A minibinder series against a Vibrio Imm11 family protein

The target was an Imm11 family protein from Vibrio, possibly a single domain of it. Its site was a largely hydrophobic stretch of strand and the loops beside it.

Target sequence: MKKFAPIGEYNIVDVFLIPSLSIKHDLFDRIDLGNVFGVNWVDITLIDKGKHSYKMLQLCNEIEIVDRNKSKFEFYDKFEGGEFISGMNRLVINEELIYGIEIHRRLIFRDPGWKDKIFYHKSIVEKFIDNKVQGIEFFPVAGYSEFA

Starting minibinder, 83 residues: MKAILFVAEDGIVFFENDENGDLIAVYRQYDEERDRDLPEGALFVDRKVSDEEMEELYEEMEGKTLSEVMKIVKRRLLGEESN

This is the structural model for those sequences.
């Protein structure tokens, strides 16, 4: 979790994640993610020792990529999240499902049962890495665990 | 829609407008013991707020805790007296 650190003249972050993935406006233009299925980017202003323009992710694309029979995970307490995944011990993806979806429809998406994580296609990840974006870290899905 | 994320010392206030243009302030306090944000609530302002009022608000809110920020918001935007 990113802490709420002051943003000074030397510490303007490329990305913040709360309430949603938000990318500094000039960096967003440089990355040039293109038109991504199920994604809108809305203007947001961060106020922390000045005003800073960002683009914030509005994600409507959901794909049930988590194989709940083969994955090992935990649920939220039923008063907080019920049947939603709270932590992933070992991720197994539903490969038949995911590979049956055209690539342009699975560039960025969320599993409806796992609210805390966003899945990115390799082509999107490469754009972030090539532009040396700070404030976000990507993990491969193979053998993924939050608690390893 | 104007969306503003204001960073307080120990939390955030997310300002947005509803479909009628009326201001909503959604606020959350960071809980370091749980390493996550805890939902604190929303304040509904039943009117549009001018850019000038918002600028005055941001100036007063600078460097404050979330508790102090929300007292300022209530006083300036809802007319509530500080206690």
């Amino acid at each position: 979790m990113k802490k709420f650190a002051p943003i000074g003249e030397y510490n303007i972050v490329d990305v913040f994640l709360i309430p949603s993935l938000s990318i500094k406006h000039d960096l967003f233009d440089r990355i040039d993610l293109g038109n991504v299925f199920g994604v809108n980017w809305v203007d947001i202003t961060l106020i922390d020792k000045g005003k800073h323009s960002y683009k914030m992710l509005q994600l409507c694309n959901e794909i049930e990529i988590v194989d709940r029979n083969k994955s090992k995970f935990e649920f939220y307490d039923k008063f907080e999240g019920g049947e939603f995944i709270s932590g992933m011990n070992r991720l197994v993806i539903n490969e038949e499902l995911i590979y049956g979806i055209e690539i342009h429809r699975r560039l960025i998406f969320r599993d409806p049962g796992w609210k805390d994580k966003i899945f990115y296609h390799k082509s999107i990840v490469e754009k972030f890495i090539d532009n040396k974006v700070q404030g976000i870290e990507f993990f491969p899905v193979a053998g993924y665990s939050e608690f390893a | 829609m104007k969306a503003i994320l204001f960073v307080a010392e120990d939390g955030i206030v997310f300002f947005e407008n509803d479909e009628n243009g009326d201001l909503i302030a959604v606020y959350r306090q960071y809980d370091e013991e749980r390493d996550r944000d805890l939902p604190e609530g929303a304040l509904f302002v039943d009117r549009k707020v001018s850019d000038e009022e918002m600028e005055e608000l941001y100036e007063e809110m600078e460097g404050k805790t979330l508790s102090e920020v929300m007292k300022i918001v209530k006083r300036r935007l809802l007319g509530e007296e500080s206690n």

The site included target strand residues V42 through D48, K51 and M56, and target loop residues K3, F4, F16, I18 and P19. All structures and changes in binding came from computation, with nothing measured. Each design was made from the best so far, the incumbent, and compared with it. Substitutions always refer to the binder.

With L5V, the complex was predicted to form about as readily as with the starting design, which stayed the incumbent. Binder L5 lay in the first strand, hydrogen bonding through its backbone to target T45 and I47 while its side chain met target F16, P19, I44 and L46. The shorter valine kept the backbone bonds but reached only target F16 and L46. Binder A3 and F14 also lost target I44, while binder R28 gained target I18. A smaller aliphatic group seemed sufficient here.

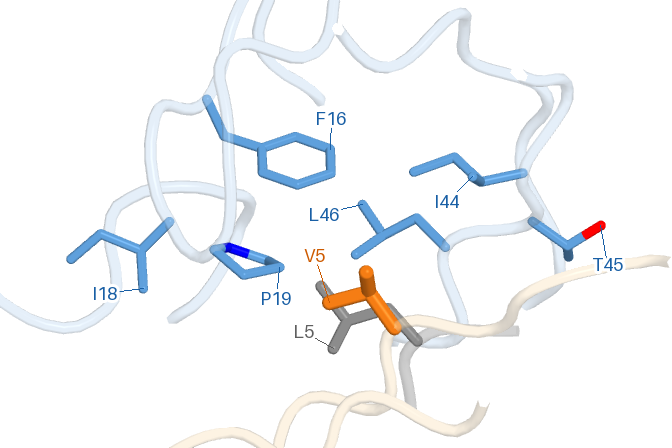
Binder L5V, with the old side chain gray, the new one orange, and target residues including F16, P19, I44 and L46 blue. The close-ups each come from a single predicted structure, whose polar contacts are dashed; the text counts only contacts that most of the models share.

With Y30N applied, predicted binding was greatly reduced. Binder Y30, in the third strand, had rested against target F4, and the variant could not be placed reliably on the target. A small polar amide was probably a poor replacement for a ring lying against phenylalanine, though an effect on the binder's own fold was also possible.

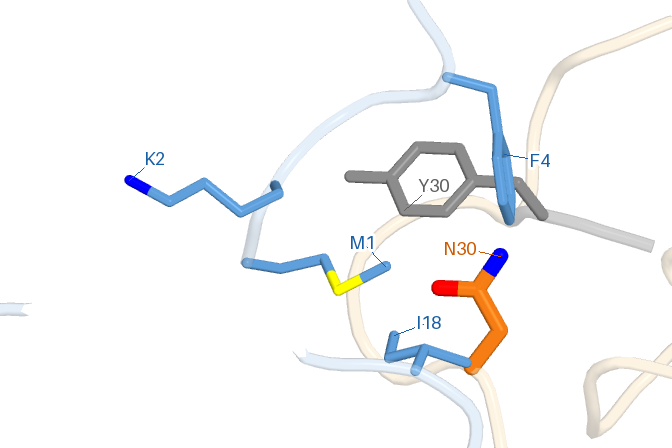
Binder Y30N laid onto the incumbent's pose, with target M1, K2, F4 and I18.

The I4N/L5Y/F6L design was assessed next, and its computed binding was far weaker than the incumbent's. Binder I4 had touched target T45 and I47, and binder F6 also met target I47, on the opposite face of the first strand from binder L5. No dependable bound structure emerged. Lost hydrophobic cover on one face and crowding by tyrosine on the other were both plausible, but could not be separated.

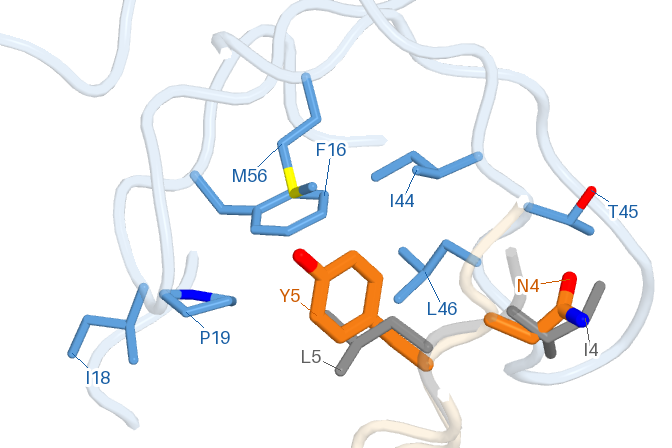
Binder L5Y and I4N, with target residues including F16, P19, I44, T45 and L46.

I4V/D35M gave what was expected to be a much looser binder than the incumbent. Valine shortened the side chain lying across target T45 and I47, and methionine replaced a fourth-strand aspartate next to target M1. The model settled on no clear pose, and the old contacts did not explain so large a loss from these substitutions.

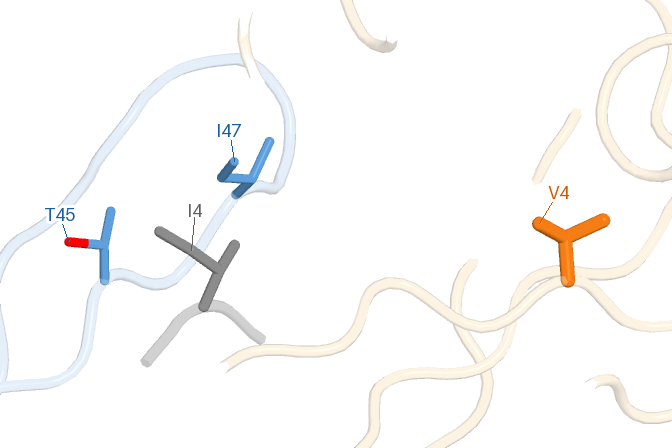
Binder I4V overlaid on the incumbent's pose, beside target T45 and I47.

In the E55D/E80D design, the binder's modelled hold on the target was essentially unchanged, and the incumbent stayed. Binder E55, in the first helix, had formed a salt bridge with target K51, and aspartate preserved it despite its shorter reach. Binder position 80, in a loop, made no lasting contact with the target as either acid.

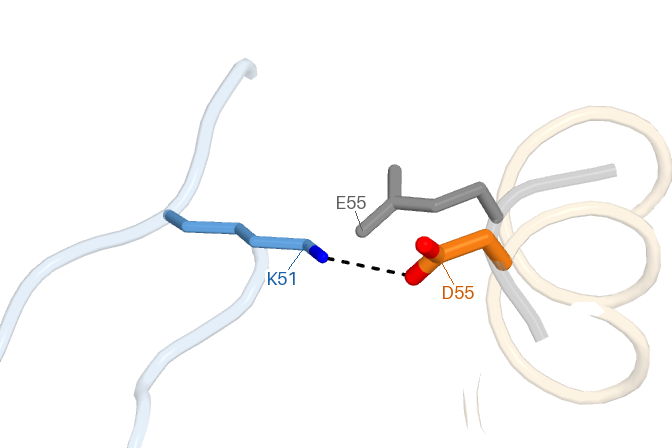
Binder E55D and target K51.

When the binder took L5W alone, the complex was predicted to form far less readily. Leucine had fitted among target F16, P19, I44 and L46, whereas the tryptophan design had no trustworthy placement. Since valine had been tolerated, the likely problem was bulk: an indole in that space could push the paired strands out of hydrogen bonding range.

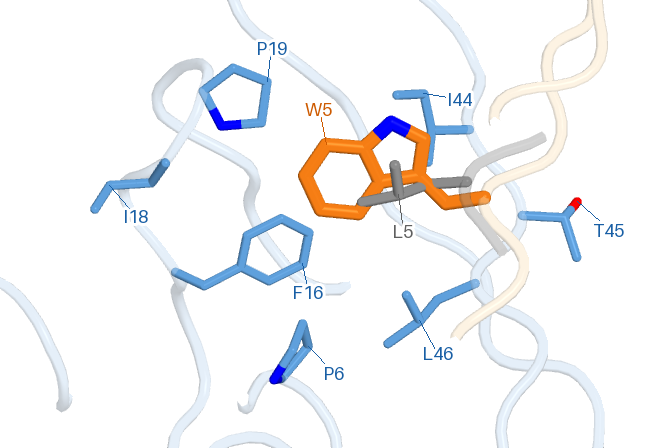
Binder L5W, with target residues including F16, P19, I44 and L46.

With A3Y in place, computed binding fell sharply. Binder A3, in the loop leading into the first strand, had set its methyl group against target I44 and bonded through its backbone to target T45. The variant's bound position was uncertain. A large ring may not have fitted where the two backbones ran so close.

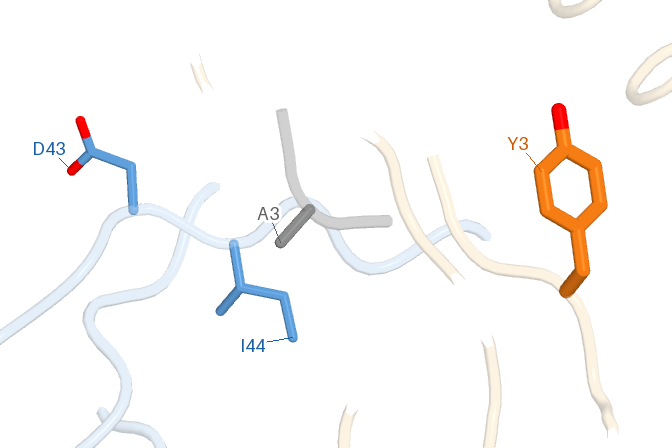
Binder A3Y laid onto the incumbent's pose, near target D43 and I44.

For L5W/Y58Q, predicted binding was far weaker than the incumbent's. Binder Y58 had reached from the first helix to target I47, and glutamine offered less hydrophobic surface, but there was no reliable complex to inspect. L5W had already produced a large loss alone, so this design said little about binder position 58.

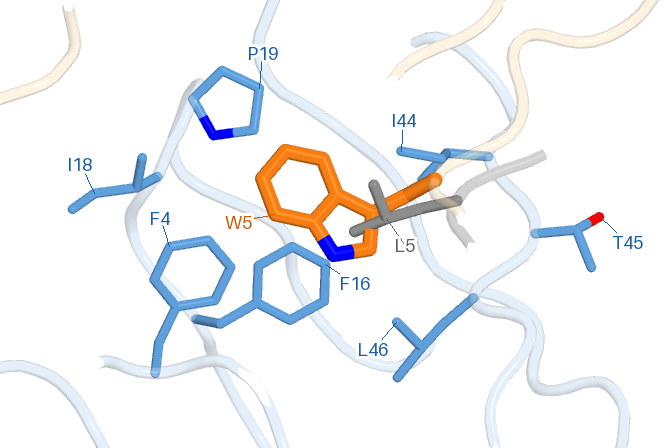
Binder L5W, with target residues including F4, F16, I18, P19 and L46.

F14L/D35E/D37F was modelled to bind about as tightly as the incumbent and was not carried forward. In the second strand, binder F14 had contacted target P19, I44 and M56, of which leucine retained only I44. In the fourth strand, binder E35 lost the contact with target M1, while binder F37 lay against target I18 as the aspartate had. Binder R28 gained a salt bridge to target D116, and binder P39 met target Y76 and E80. The gains and losses may have cancelled.

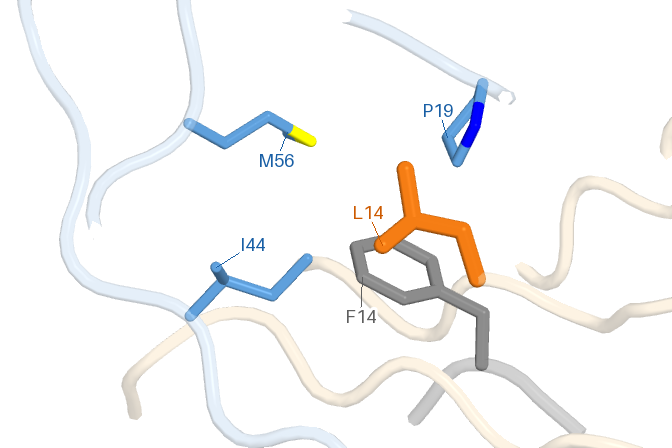
Binder F14L, with target P19, I44 and M56.

In the I4K/L5Q/D35L design, the predicted hold on the target was much weaker. No convincing pose was found. Lysine brought charge to the position beside target T45 and I47, and glutamine brought an amide to the hydrophobic patch around target F16 and L46. The cost of burying those groups was a reasonable explanation, although the change near target M1 could also have contributed.

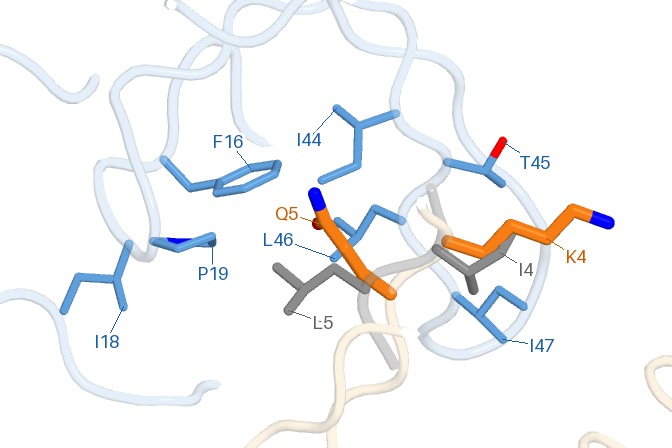
Binder L5Q and I4K overlaid on the incumbent's pose, with target residues including F16, T45, L46 and I47.

After A3D/R36V, the complex was expected to form far less readily. Binder R36, in the fourth strand, had no persistent target contact, whereas binder A3 sat against target I44. A carboxylate beside that isoleucine was therefore the likelier cause, but the variant gave no firm structure and neither substitution was tested alone.

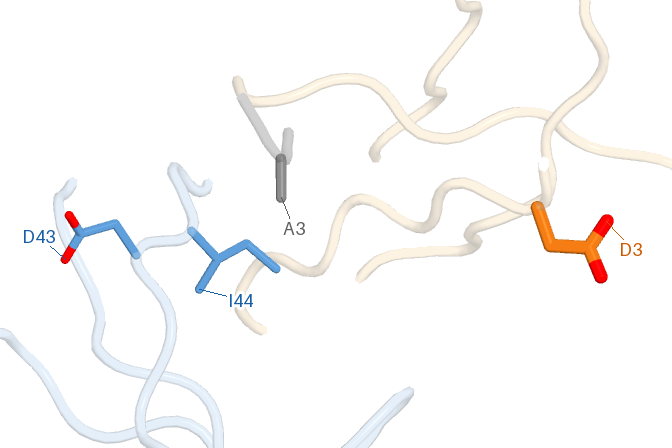
Binder A3D laid onto the incumbent's pose, beside target D43 and I44.

With L5V/D35E/D37F applied, predicted binding was enhanced, and this design became the incumbent. The pose shifted, and binder V5 now reached target F16, P19, I44 and L46 with its backbone bonds intact. Binder F37 lay against target F4 and I18 and made a backbone hydrogen bond to target Y76, while binder E35 only grazed target K3. Binder I12 gained target P19, binder R36 met target S86, and binder R28 formed a salt bridge with target D116, although binder F14 lost target I44.

An aromatic ring plausibly suited target F4 and I18 better than a carboxylate. Still, L5V had been neutral alone, as had D35E/D37F alongside F14L, so the gain could be assigned only to the combination.

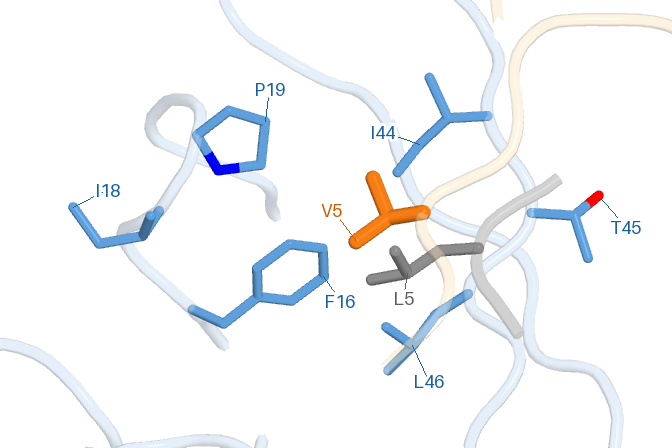
Binder L5V, with target F16, I18, P19, I44, T45 and L46.

The V7I/Y58L design showed computed binding on par with that of the new incumbent, which was retained. Binder V7, in the first strand, had touched target F4 and D48 and shared a backbone hydrogen bond with target I47. Isoleucine kept these and added target L46. Binder L58 still covered target I47, suggesting that this contact did not require a ring. Elsewhere, binder R36 gained a hydrogen bond to target S86, and binder I4 lost target T45.

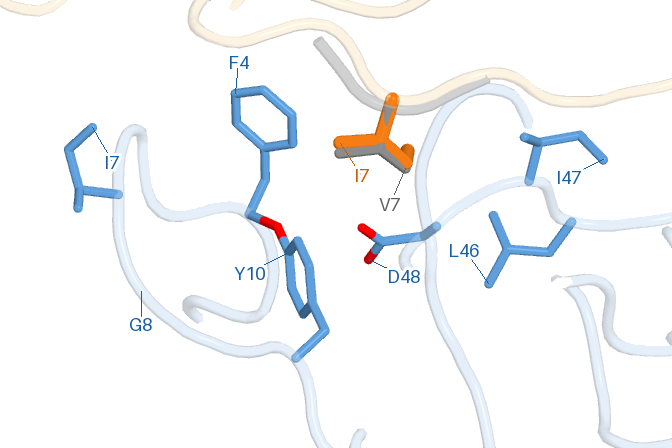
Binder V7I, with target residues including F4, L46, I47 and D48.

V5F/A8I/Y58R yielded a binder predicted to be far looser than the incumbent. Its position on the target was unresolved. Phenylalanine enlarged the side chain facing target F16 and L46, isoleucine replaced a loop alanine that had just brushed target K2 and F4, and arginine introduced charge near target I47. Crowding at binder position 5 would agree with the tyrosine and tryptophan designs, but any of these substitutions could have mattered.

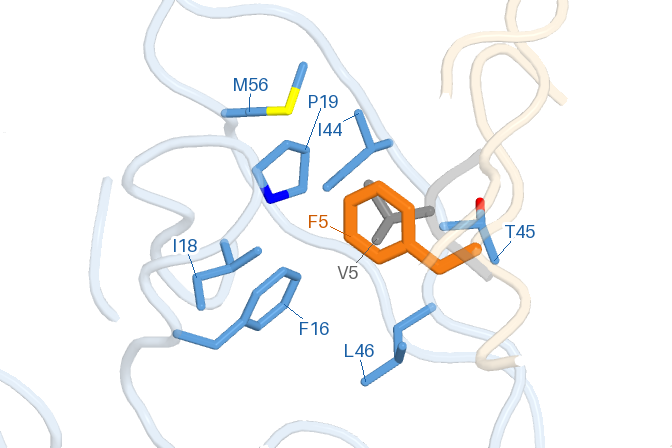
Binder V5F, with target residues including F16, P19, I44, L46 and M56.

In the A3P design, the modelled hold on the target was stronger, and it became the incumbent. Proline kept alanine's contact with target I44 and its backbone hydrogen bond with target T45, and also reached target V42, while binder V5 lost target I44. Proline has no amide hydrogen, but its carbonyl can still accept a bond. Its compact ring probably added hydrophobic contact without tyrosine's bulk or aspartate's charge, and may have stiffened the entry to the strand.

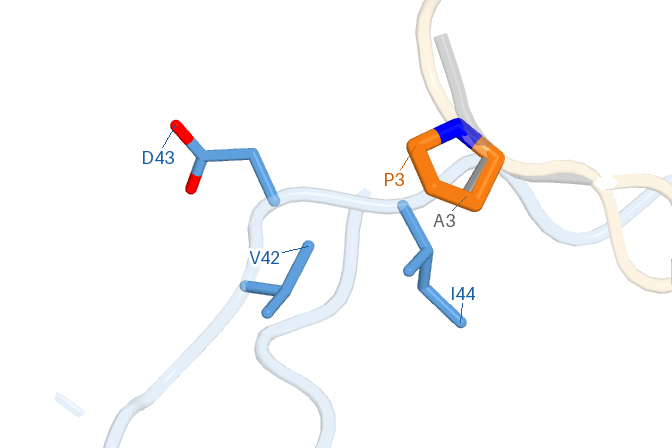
Binder A3P, with target V42, D43 and I44.

When the binder underwent R28F/F37W, the complex was predicted to form more readily, and both substitutions were kept. In the third strand, binder position 28 traded its salt bridge with target D116 for contact with target I18 and P19. Binder W37 lay against target F4 and I18, as phenylalanine had. Binder Y30 gained target K3, while binder V5 lost target P19 and binder P39 lost target Y76. Broader aromatic cover of the hydrophobic loops apparently outweighed the lost charge pair, though the share of each substitution was unknown.

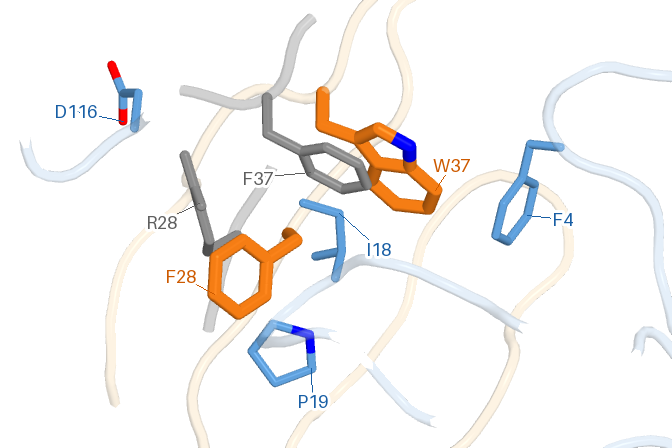
Binder F37W and R28F, with target F4, I18, P19 and D116.

That design was the best overall. It differed from the start by A3P/L5V/R28F/D35E/D37W and was predicted to bind far better, with a confidently modelled interface.

Final sequence: MKPIVFVAEDGIVFFENDENGDLIAVYFQYDEERERWLPEGALFVDRKVSDEEMEELYEEMEGKTLSEVMKIVKRRLLGEESN

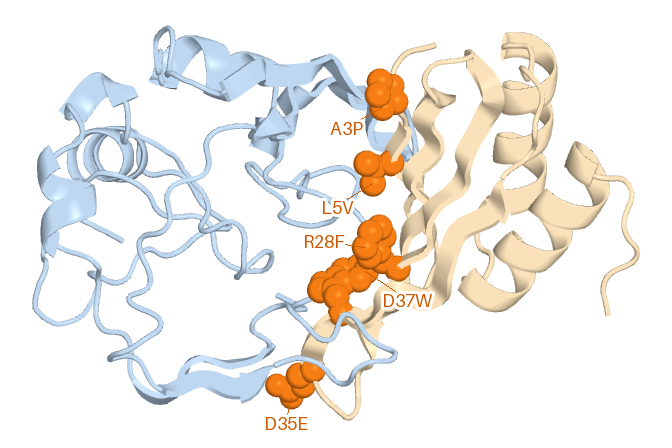
The whole final complex, with the target pale blue, the binder pale orange, and side chains that differ from the start as orange spheres.

Taken together, the predictions favored a binder whose positions 3, 5 and 7 paired through the backbone with target T45 and I47. Proline did best at binder position 3, against target V42 and I44. Binder position 5 suited valine or leucine against target F16 and L46, and position 7 accepted valine or isoleucine. Hydrophobic side chains at binder positions 4, 6 and 58 covered target I47, and either acid at binder position 55 paired with target K51. Beside the paired strands, the favored design set binder I12, F14, F28 and W37 over target F4, I18, P19 and M56, and kept binder Y30, which lay against target K3.

The predictions argued most directly against tyrosine at binder position 3, tryptophan at 5 and asparagine at 30. On the less certain evidence of combined substitutions, they also disfavored an acid at binder position 3, smaller or polar replacements for isoleucine at 4, and other aromatic or polar residues at 5. They favored compact hydrophobic side chains at binder positions 3 and 5, with broad aromatic rings at 28 and 37 to cover the target's loops.